A nanobody against a RelE/ParE family toxin

The surface covered by the binder was a largely helical face of a type II toxin-antitoxin system RelE/ParE family toxin from Lactiplantibacillus nangangensis, together with a strand and loop near its N terminus. The binder was a nanobody of 118 residues. All structures and binding effects described here were predicted from modelled interfaces, and none was measured.

Target sequence: MYAITSYSAQSDYDEIALFFTRLSQSHQQADVALMRKITHQLNLLAELAPQLGMPHSKKLKGLRYSLYELRPIPERIFYTITTDNQIILLHHYTKRQNKTNSRQIKTAIRHYDVWLKRKEFLQ

Starting nanobody: EVQLQESGGGLVQAGGSLRLSCAASGSLDGVVLRGWYRQAPGKQREVVAVIVADVIIAYVDSVKGRFTISRDNAKNTVYLQMNSLKPEDTAVYYCNVAKFSGGMRNEWGKGTLVTVSS

Here is the predicted structure of the unmutated complex.
């Protein structure tokens, strides 16, 4: 079992925590369905990472970090697996077209850069 | 159907600690999120800490490193350990459960007051 945590921002919000909270309190049927997919895939991730693969997860290539994409379609949740076997959820977005979304990947990488700097500072 | 009872609130000096408990009764089938929220006077209720799908723990940044959410499955109880308390943590703290039940259903406790004095 892997421990799963989320990246948080310094300015009194956590993108991932706010996203899950928003879904949990929504009356929209699409949000309920999305939350069902997310909870299922998070359970698989906790059990099987790093061996979790398509259709649930995909490792992204050509990046300076090991970055993965959880796929509760149409949403994506980027995560990484740290050297101490923790999973960090970094960023989420709704994928609207079948194209590589480099802007969203860059955001996830920036969040992991921030997380790494905080870890060094708190040593 | 699900009833929630918070306990453990009170008055504490800055730098102190409190542990909140939230006991759940009734059916917990379909529960997807358990968490703590707080509401300070004149402010909207805000999330503090959540457990999602029994596998993710997430905190808002203002409490990260000071607060710890945990659960005891045998007692159907969720805890919030609050350390290094600050006056700005003063609020009514509410326990929440979100569950699948045809749609998304939320249950709330009545709240427990935490007052942190300087």
């Amino acid at each position: 079992m892997y421990a799963i945590t989320s990246y948080s921002a310094q300015s009194d919000y956590d993108e991932i925590a706010l996203f899950f909270t928003r879904l949990s309190q929504s009356h929209q049927q699409a949000d309920v369905a999305l939350m069902r997919k997310i909870t299922h895939q998070l359970n698989l991730l906790a059990e099987l990472a790093p061996q979790l693969g398509m259709p649930h997860s995909k490792k992204l290539k050509g990046l300076r970090y090991s970055l993965y994409e959880l796929r509760p379609i149409p949403e994506r949740i980027f995560y990484t697996i740290t050297t101490d076997n923790q999973i960090i959820l970094l960023h989420h977005y709704t994928k609207r077209q079948n194209k590589t979304n480099s802007r969203q990947i860059k955001t996830a990488i920036r969040h992991y850069d921030v997380w790494l700097k905080r870890k060094e500072f708190l040593q | 159907e699900v009833q929630l009872q918070e306990s453990g609130g009170g008055l504490v000096q800055a730098g102190g600690s409190l542990r909140l408990s939230c006991a759940a009764s009734g059916s917990l089938d379909g529960v997807v999120l358990r968490g703590w929220y707080r509401q300070a006077p004149g402010k909207q209720r805000e999330v503090v800490a959540v457990i999602v799908a029994d596998v993710i723990i997430a905190y808002v940044d203002s409490v990260k490193g000071r607060f710890t959410i945990s659960r005891d499955n045998a007692k159907n109880t969720v805890y919030l350990q609050m350390n290094s308390l600050k006056p700005e943590d003063t609020a009514v703290y509410y326990c929440n459960v979100a569950k699948f039940s045809g749609g998304m259903r939320n249950e709330w406790g009545k709240g427990t007051l935490v007052t942190v004095s300087s």

Residues are numbered sequentially along each chain, without an antibody numbering scheme. At the start, CDR1 and CDR3 lay against the target's helices around F20, S24, M35 and T39. CDR2 reached from there to the target's strand at I4, and the framework met the loop around target S8. The starting design served as the running best until a variant displaced it.

Trial 1 combined A53H in CDR2 with G103P in CDR3. Binder A53 had rested on target T39, while G103 had only grazed target V32. Predicted binding was far weaker than that of the running best, and the variant could not be placed reliably on the target. Histidine may have been too large beside the helix, or proline may have distorted CDR3, but the two effects could not be separated.

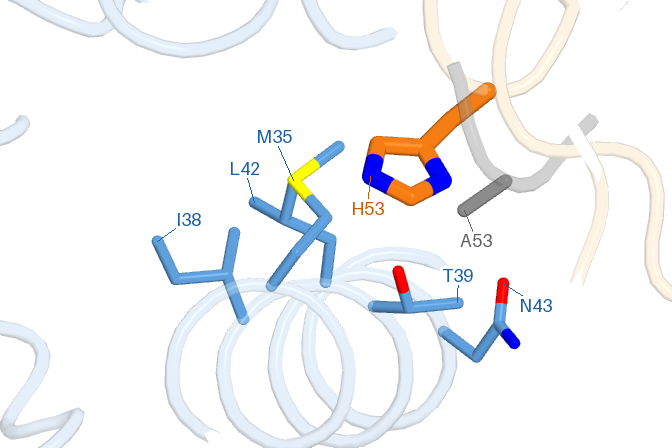
A53H near target M35, T39 and L42, with the old side chain in gray, the new one in orange and target residues in blue. The close-ups each come from a single predicted structure, whose polar contacts are dashed; only those that persist from model to model count as bonds in the text.

Trial 2 made two CDR2 mutations, V52L and V55L. Binder V52 had lain against target F20, and V55 against L42 and A46. The result was modelled as a looser binder than the running best. Both leucines kept those partners, with L52 adding target M35 and L55 adding N43, while binder D61 lost its packing on target S8. The longer side chains may have shifted the nanobody's seat, and their extra contacts brought no net benefit.

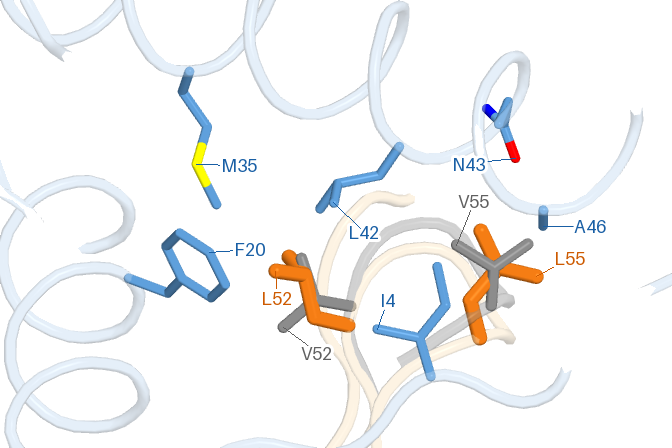
V52L and V55L among target F20, M35, L42, N43 and A46.

Trial 3 tested G103F alone, at the glycine that skirted target V32. The variant was expected to show much weaker binding than the running best. The ring still hardly met target V32. Binder M104 gained contact with that valine, but F100 lost target M35, and D61 lost its salt bridge to target R118. A bulky residue in place of a flexible glycine probably rearranged the loop without finding a pocket of its own.

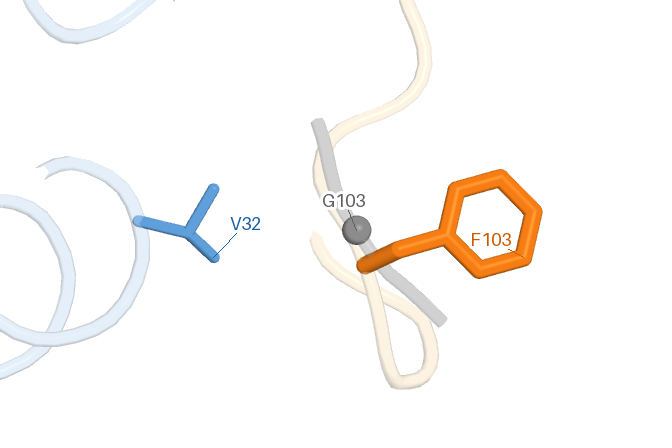
G103F beside target V32.

Trial 4 introduced F100E in CDR3, where the phenylalanine had packed against target V32, M35 and R36. By prediction, this variant bound less tightly than the running best. The glutamate kept target V32 and formed a salt bridge with R36, but no longer reached M35. An exposed ion pair, which competes with water, was probably poor compensation for an aromatic ring covering methionine and the aliphatic part of arginine.

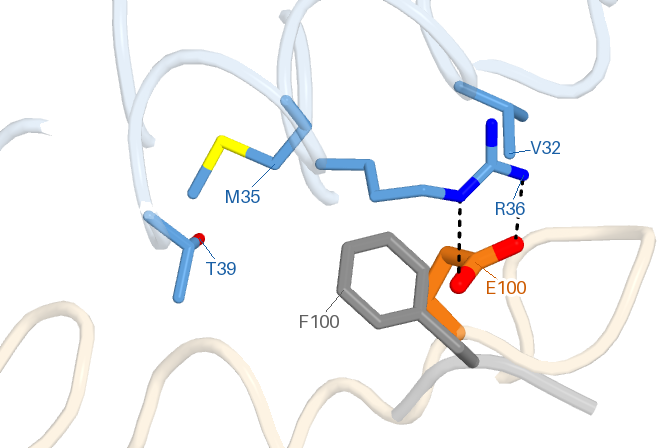
F100E facing target V32, M35, R36 and T39.

Trial 5 paired Y59V with G103F. Binder Y59, in CDR2, had made only glancing contact with target S8, D14 and A17, as G103 had with target V32. With both mutations, the model held the target more weakly than the running best did. V59 just brushed target D14, F103 found no lasting partner, and binder V55 lost target A46. The setback was milder than with G103F alone, hinting that removing the tyrosine helped, although Y59V was not tested by itself.

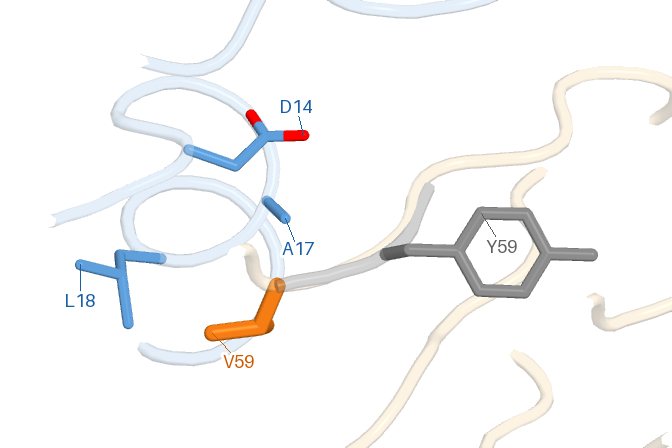
Y59V near target D14, A17 and L18.

Trial 6 changed the same peripheral tyrosine with Y59H. The predicted interaction benefited, and this variant became the running best. H59 scarcely touched target D14. Binder N106 gained a hydrogen bond to target Q25, but that bond had also appeared in poorer variants, and binder V55 and D61 lost their contacts with target L42 and S8, respectively. A smaller residue may have suited this edge, but the contacts did not explain the gain.

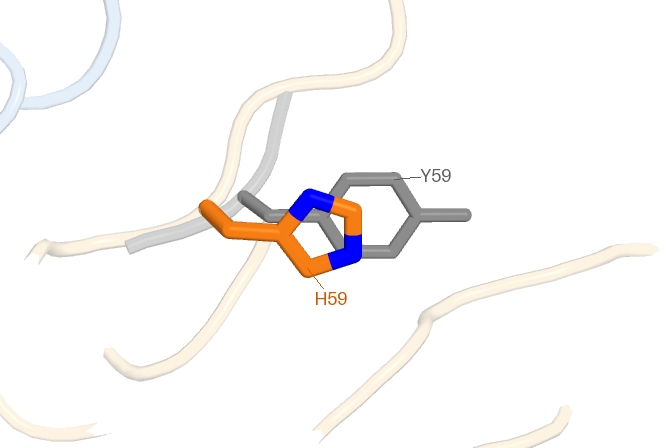
Y59H, with no target residue close enough to be drawn.

Trial 7, now on the H59 background, made V32D in CDR1. The binder's V32 had sat against target M35 and T39. Computed binding was far weaker than that of the running best, and no dependable bound arrangement emerged. The likely cause was the cost of stripping water from a carboxylate and pressing it against a mostly nonpolar patch.

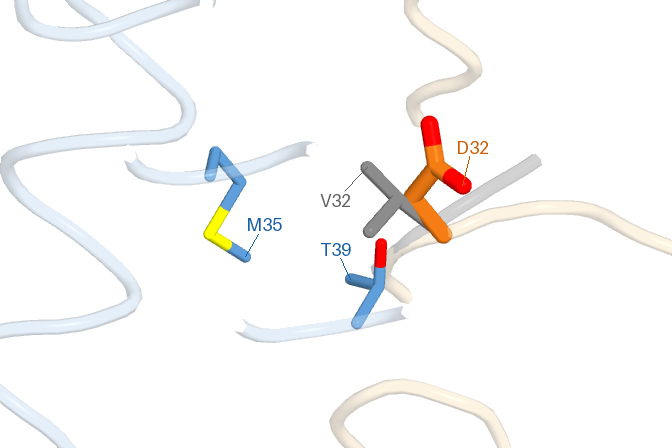
V32D beside target M35 and T39, with the variant laid onto the earlier design's pose.

Trial 8 made I56L in CDR2, where the isoleucine had nestled among target I4, F20 and L42. The outcome was a tighter predicted binder, and L56 was carried forward alongside H59. Leucine retained those partners and added target T5 and L89. Binder V55 regained target L42, and binder I57 formed a backbone hydrogen bond with target I4. Moving the side-chain branch away from the backbone apparently let the residue reach deeper between strand and helices, and let CDR2 pair with the strand's edge.

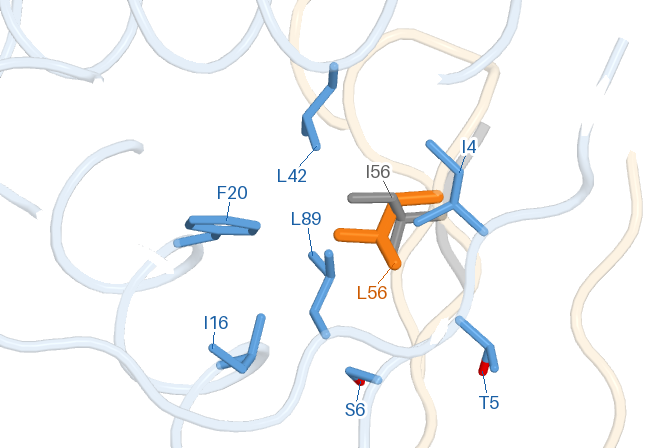
I56L among target I4, T5, F20, L42 and L89.

Trial 9 combined L33G with F100K. Binder L33, in CDR1, had covered target T21 and S24, and F100 had covered target V32, M35 and R36. The variant was expected to bind much more weakly than the running best, and its position on the target was uncertain. Glycine removed a nonpolar side chain, while lysine would have brought a positive charge near target R36. Either could have been responsible.

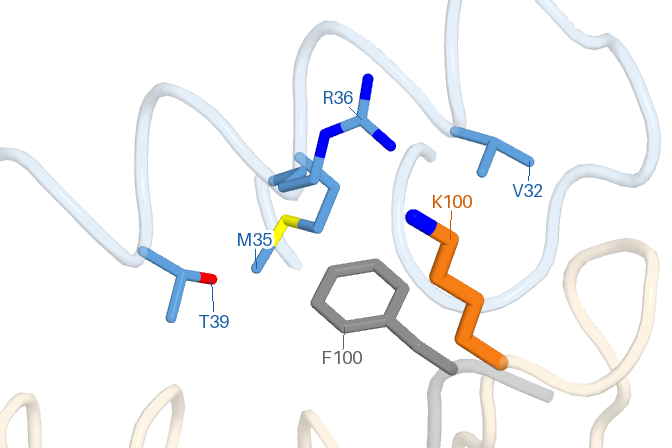
F100K near target V32, M35, R36 and T39.

Trial 10 tested M104Y in CDR3, at a methionine that had bridged target S24 and M35. In the model, this variant bound far less tightly than the running best. The tyrosine stayed against target S24, hydrogen-bonded to its backbone and touched target V32. However, both this position and binder F100 lost target M35. The rigid ring probably could not fit where the flexible methionine had, and so disturbed its neighbour's packing too.

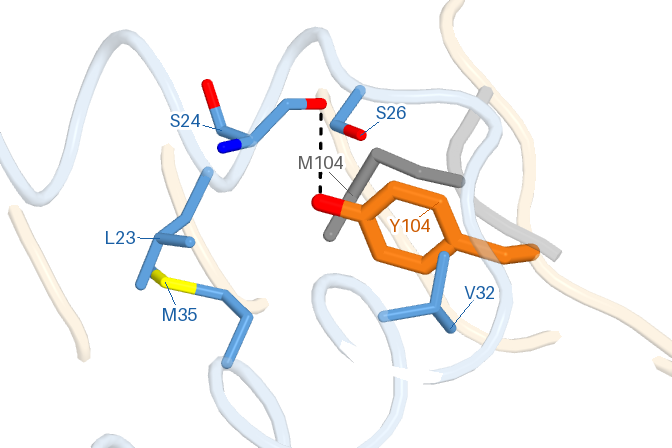
M104Y among target L23, S24, S26, V32 and M35.

Trial 11 replaced the same methionine, between target S24 and M35, through M104N. With this mutation the target was predicted to be held more weakly than by the running best. Asparagine made hydrogen bonds to the backbone of target L23, S24 and S26 and touched target V32, but it too gave up M35. Binder F100 kept its contacts, which may explain why the penalty was smaller than for tyrosine. In both variants, new hydrogen bonds seemed worth less than the lost nonpolar packing.

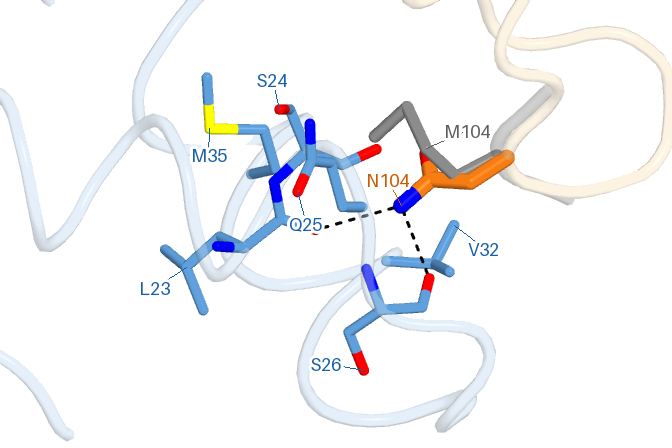
M104N near target L23, S24, S26, V32 and M35.

Trial 12 joined F100Q and N106Q in CDR3. Binder F100 had lain on target V32, M35 and R36, and N106 had hydrogen-bonded to target Q25 and the backbone of S24. The modelled interaction suffered badly relative to the running best. Q100 remained against target V32 and R36 and bonded to the valine's backbone, but lost M35. Q106 kept the bond to target S24 and only packed against Q25. The loss of M35 echoed F100E, though the change at binder 106 may have shared the cost.

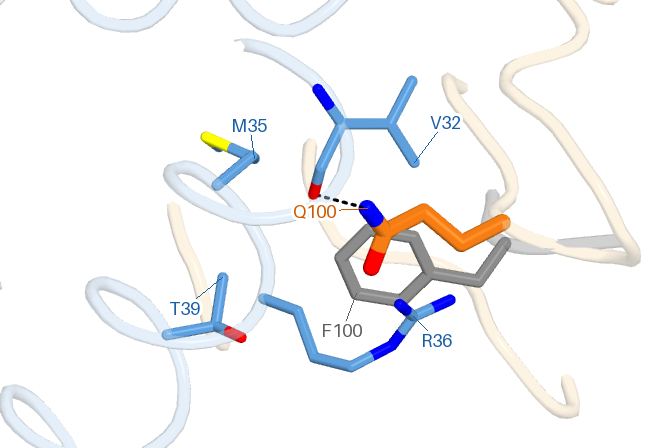
F100Q facing target V32, M35, R36 and T39.

Trial 13 combined L33P with N96R. Binder L33 had rested on target T21 and S24, whereas N96, at the base of CDR3, had only skimmed target Q25. Predicted binding fell far below that of the running best, with no trustworthy placement on the target. Proline might have bent CDR1 and removed useful packing, or the long arginine might have crowded the interface.

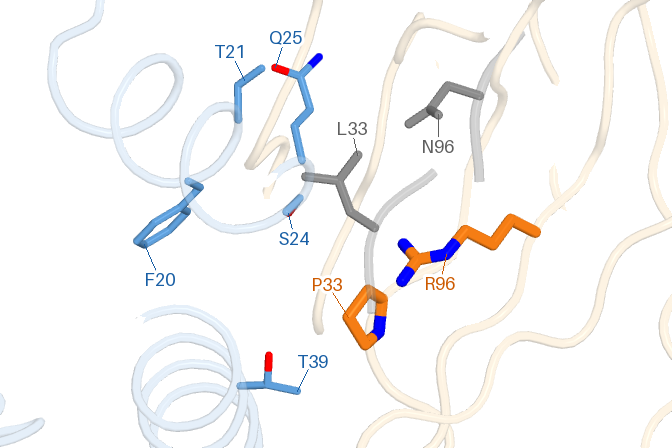
L33P and N96R near target F20, T21, S24 and Q25.

Trial 14 made V50E and I57A in CDR2. Binder V50 had been in faint contact with target T21, and I57 had made backbone hydrogen bonds with target I4 and T5. The pair gave a much looser computed binder than the running best. E50 packed against target A17 and hydrogen-bonded to T21, but A57 lost the bonds to the strand, and binder L56 lost target L42. Alanine favors strand geometry less than isoleucine does, so it may have loosened the pairing, although a partly buried glutamate could also have been costly.

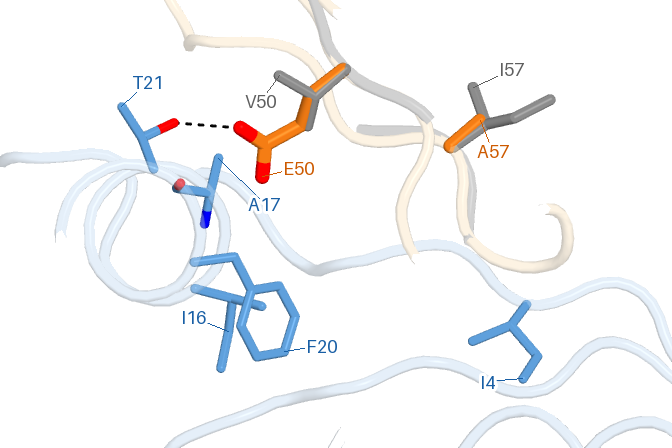
V50E and I57A near target I4, A17, F20 and T21.

Trial 15 tested V52I, at the binder valine lying on target F20. The variant was expected to show weaker binding than the running best. Isoleucine kept target F20 without gaining a partner, while binder L56 lost target L42. As with the earlier variant containing V52L, the result suggested that there was little spare room here.

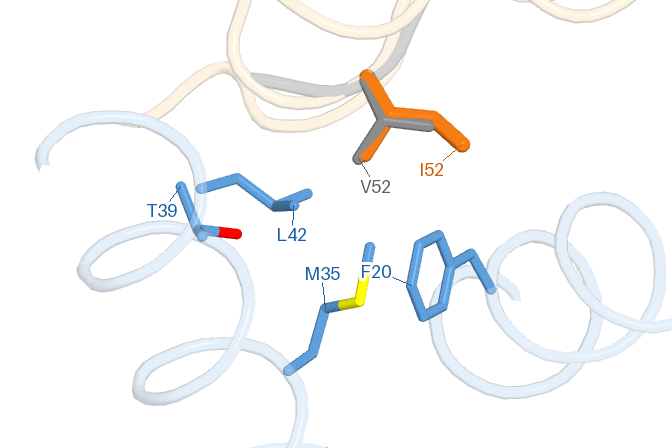
V52I beside target F20, M35, T39 and L42.

Trial 16 combined V32P with L56F. The binder's V32 had touched target M35 and T39, and L56 had lain among target I4, T5, F20, L42 and L89. This variant was predicted to bind more tightly and became the running best. P32 kept target M35 but left T39, while F56 gave up target L42 and added S6 and I16. Binder L33 gained target F20 and M35, and D61 gained a backbone hydrogen bond involving target D12, although Y37 lost target T21. The ring plausibly filled the hydrophobic pocket more fully, and proline may have steadied CDR1, but neither mutation could be credited separately.

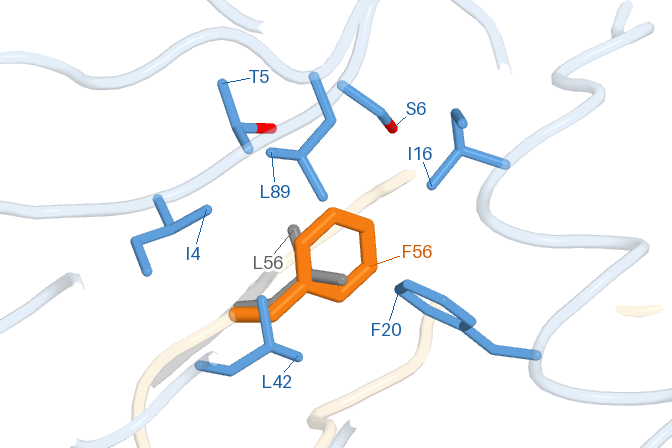
L56F among target I4, T5, S6, I16, F20 and L89.

The best design overall therefore carried V32P, I56F (by way of leucine) and Y59H. Its modelled interface was confident, and its predicted binding was far stronger than that of the starting nanobody.

Final nanobody: EVQLQESGGGLVQAGGSLRLSCAASGSLDGVPLRGWYRQAPGKQREVVAVIVADVFIAHVDSVKGRFTISRDNAKNTVYLQMNSLKPEDTAVYYCNVAKFSGGMRNEWGKGTLVTVSS

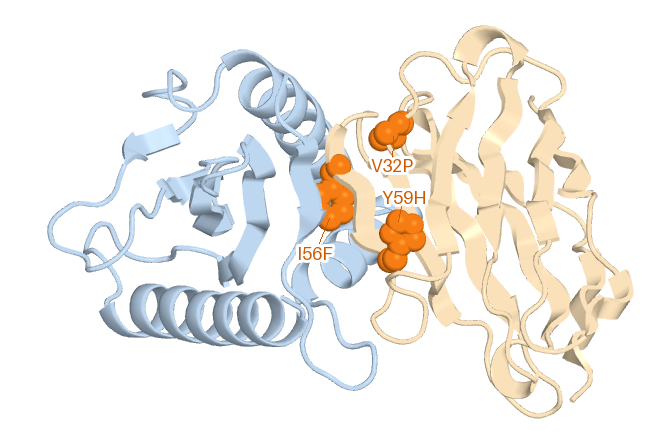
The whole final complex, with the target in pale blue, the binder in pale orange and side chains that differ from the start as orange spheres.

For this target, the predictions favored nonpolar packing in two regions. The pocket bounded by target I4, I16, F20 and L89 took leucine or, alongside P32, phenylalanine at binder position 56. Next to it, binder V55 and I57 paired with the target's strand, and valine remained the preferred size at 52. The helical patch around target M35 was best covered by binder F100, M104, L33 and an uncharged valine or proline at 32. At the margins, the predictions favored histidine over tyrosine at binder 59, and the best design kept N106 bonded to target S24 and D61, S62 and K64 bonded to the target's S8 and D12.

The predictions disfavored a negative charge at binder 32, polar replacements at 100 and 104, a bulky ring at 103 or 104, and larger side chains at 52. Variants altering binder L33, A53 or I57 also fared poorly, though always with a second mutation. New hydrogen bonds and salt bridges did not make up for uncovering target M35.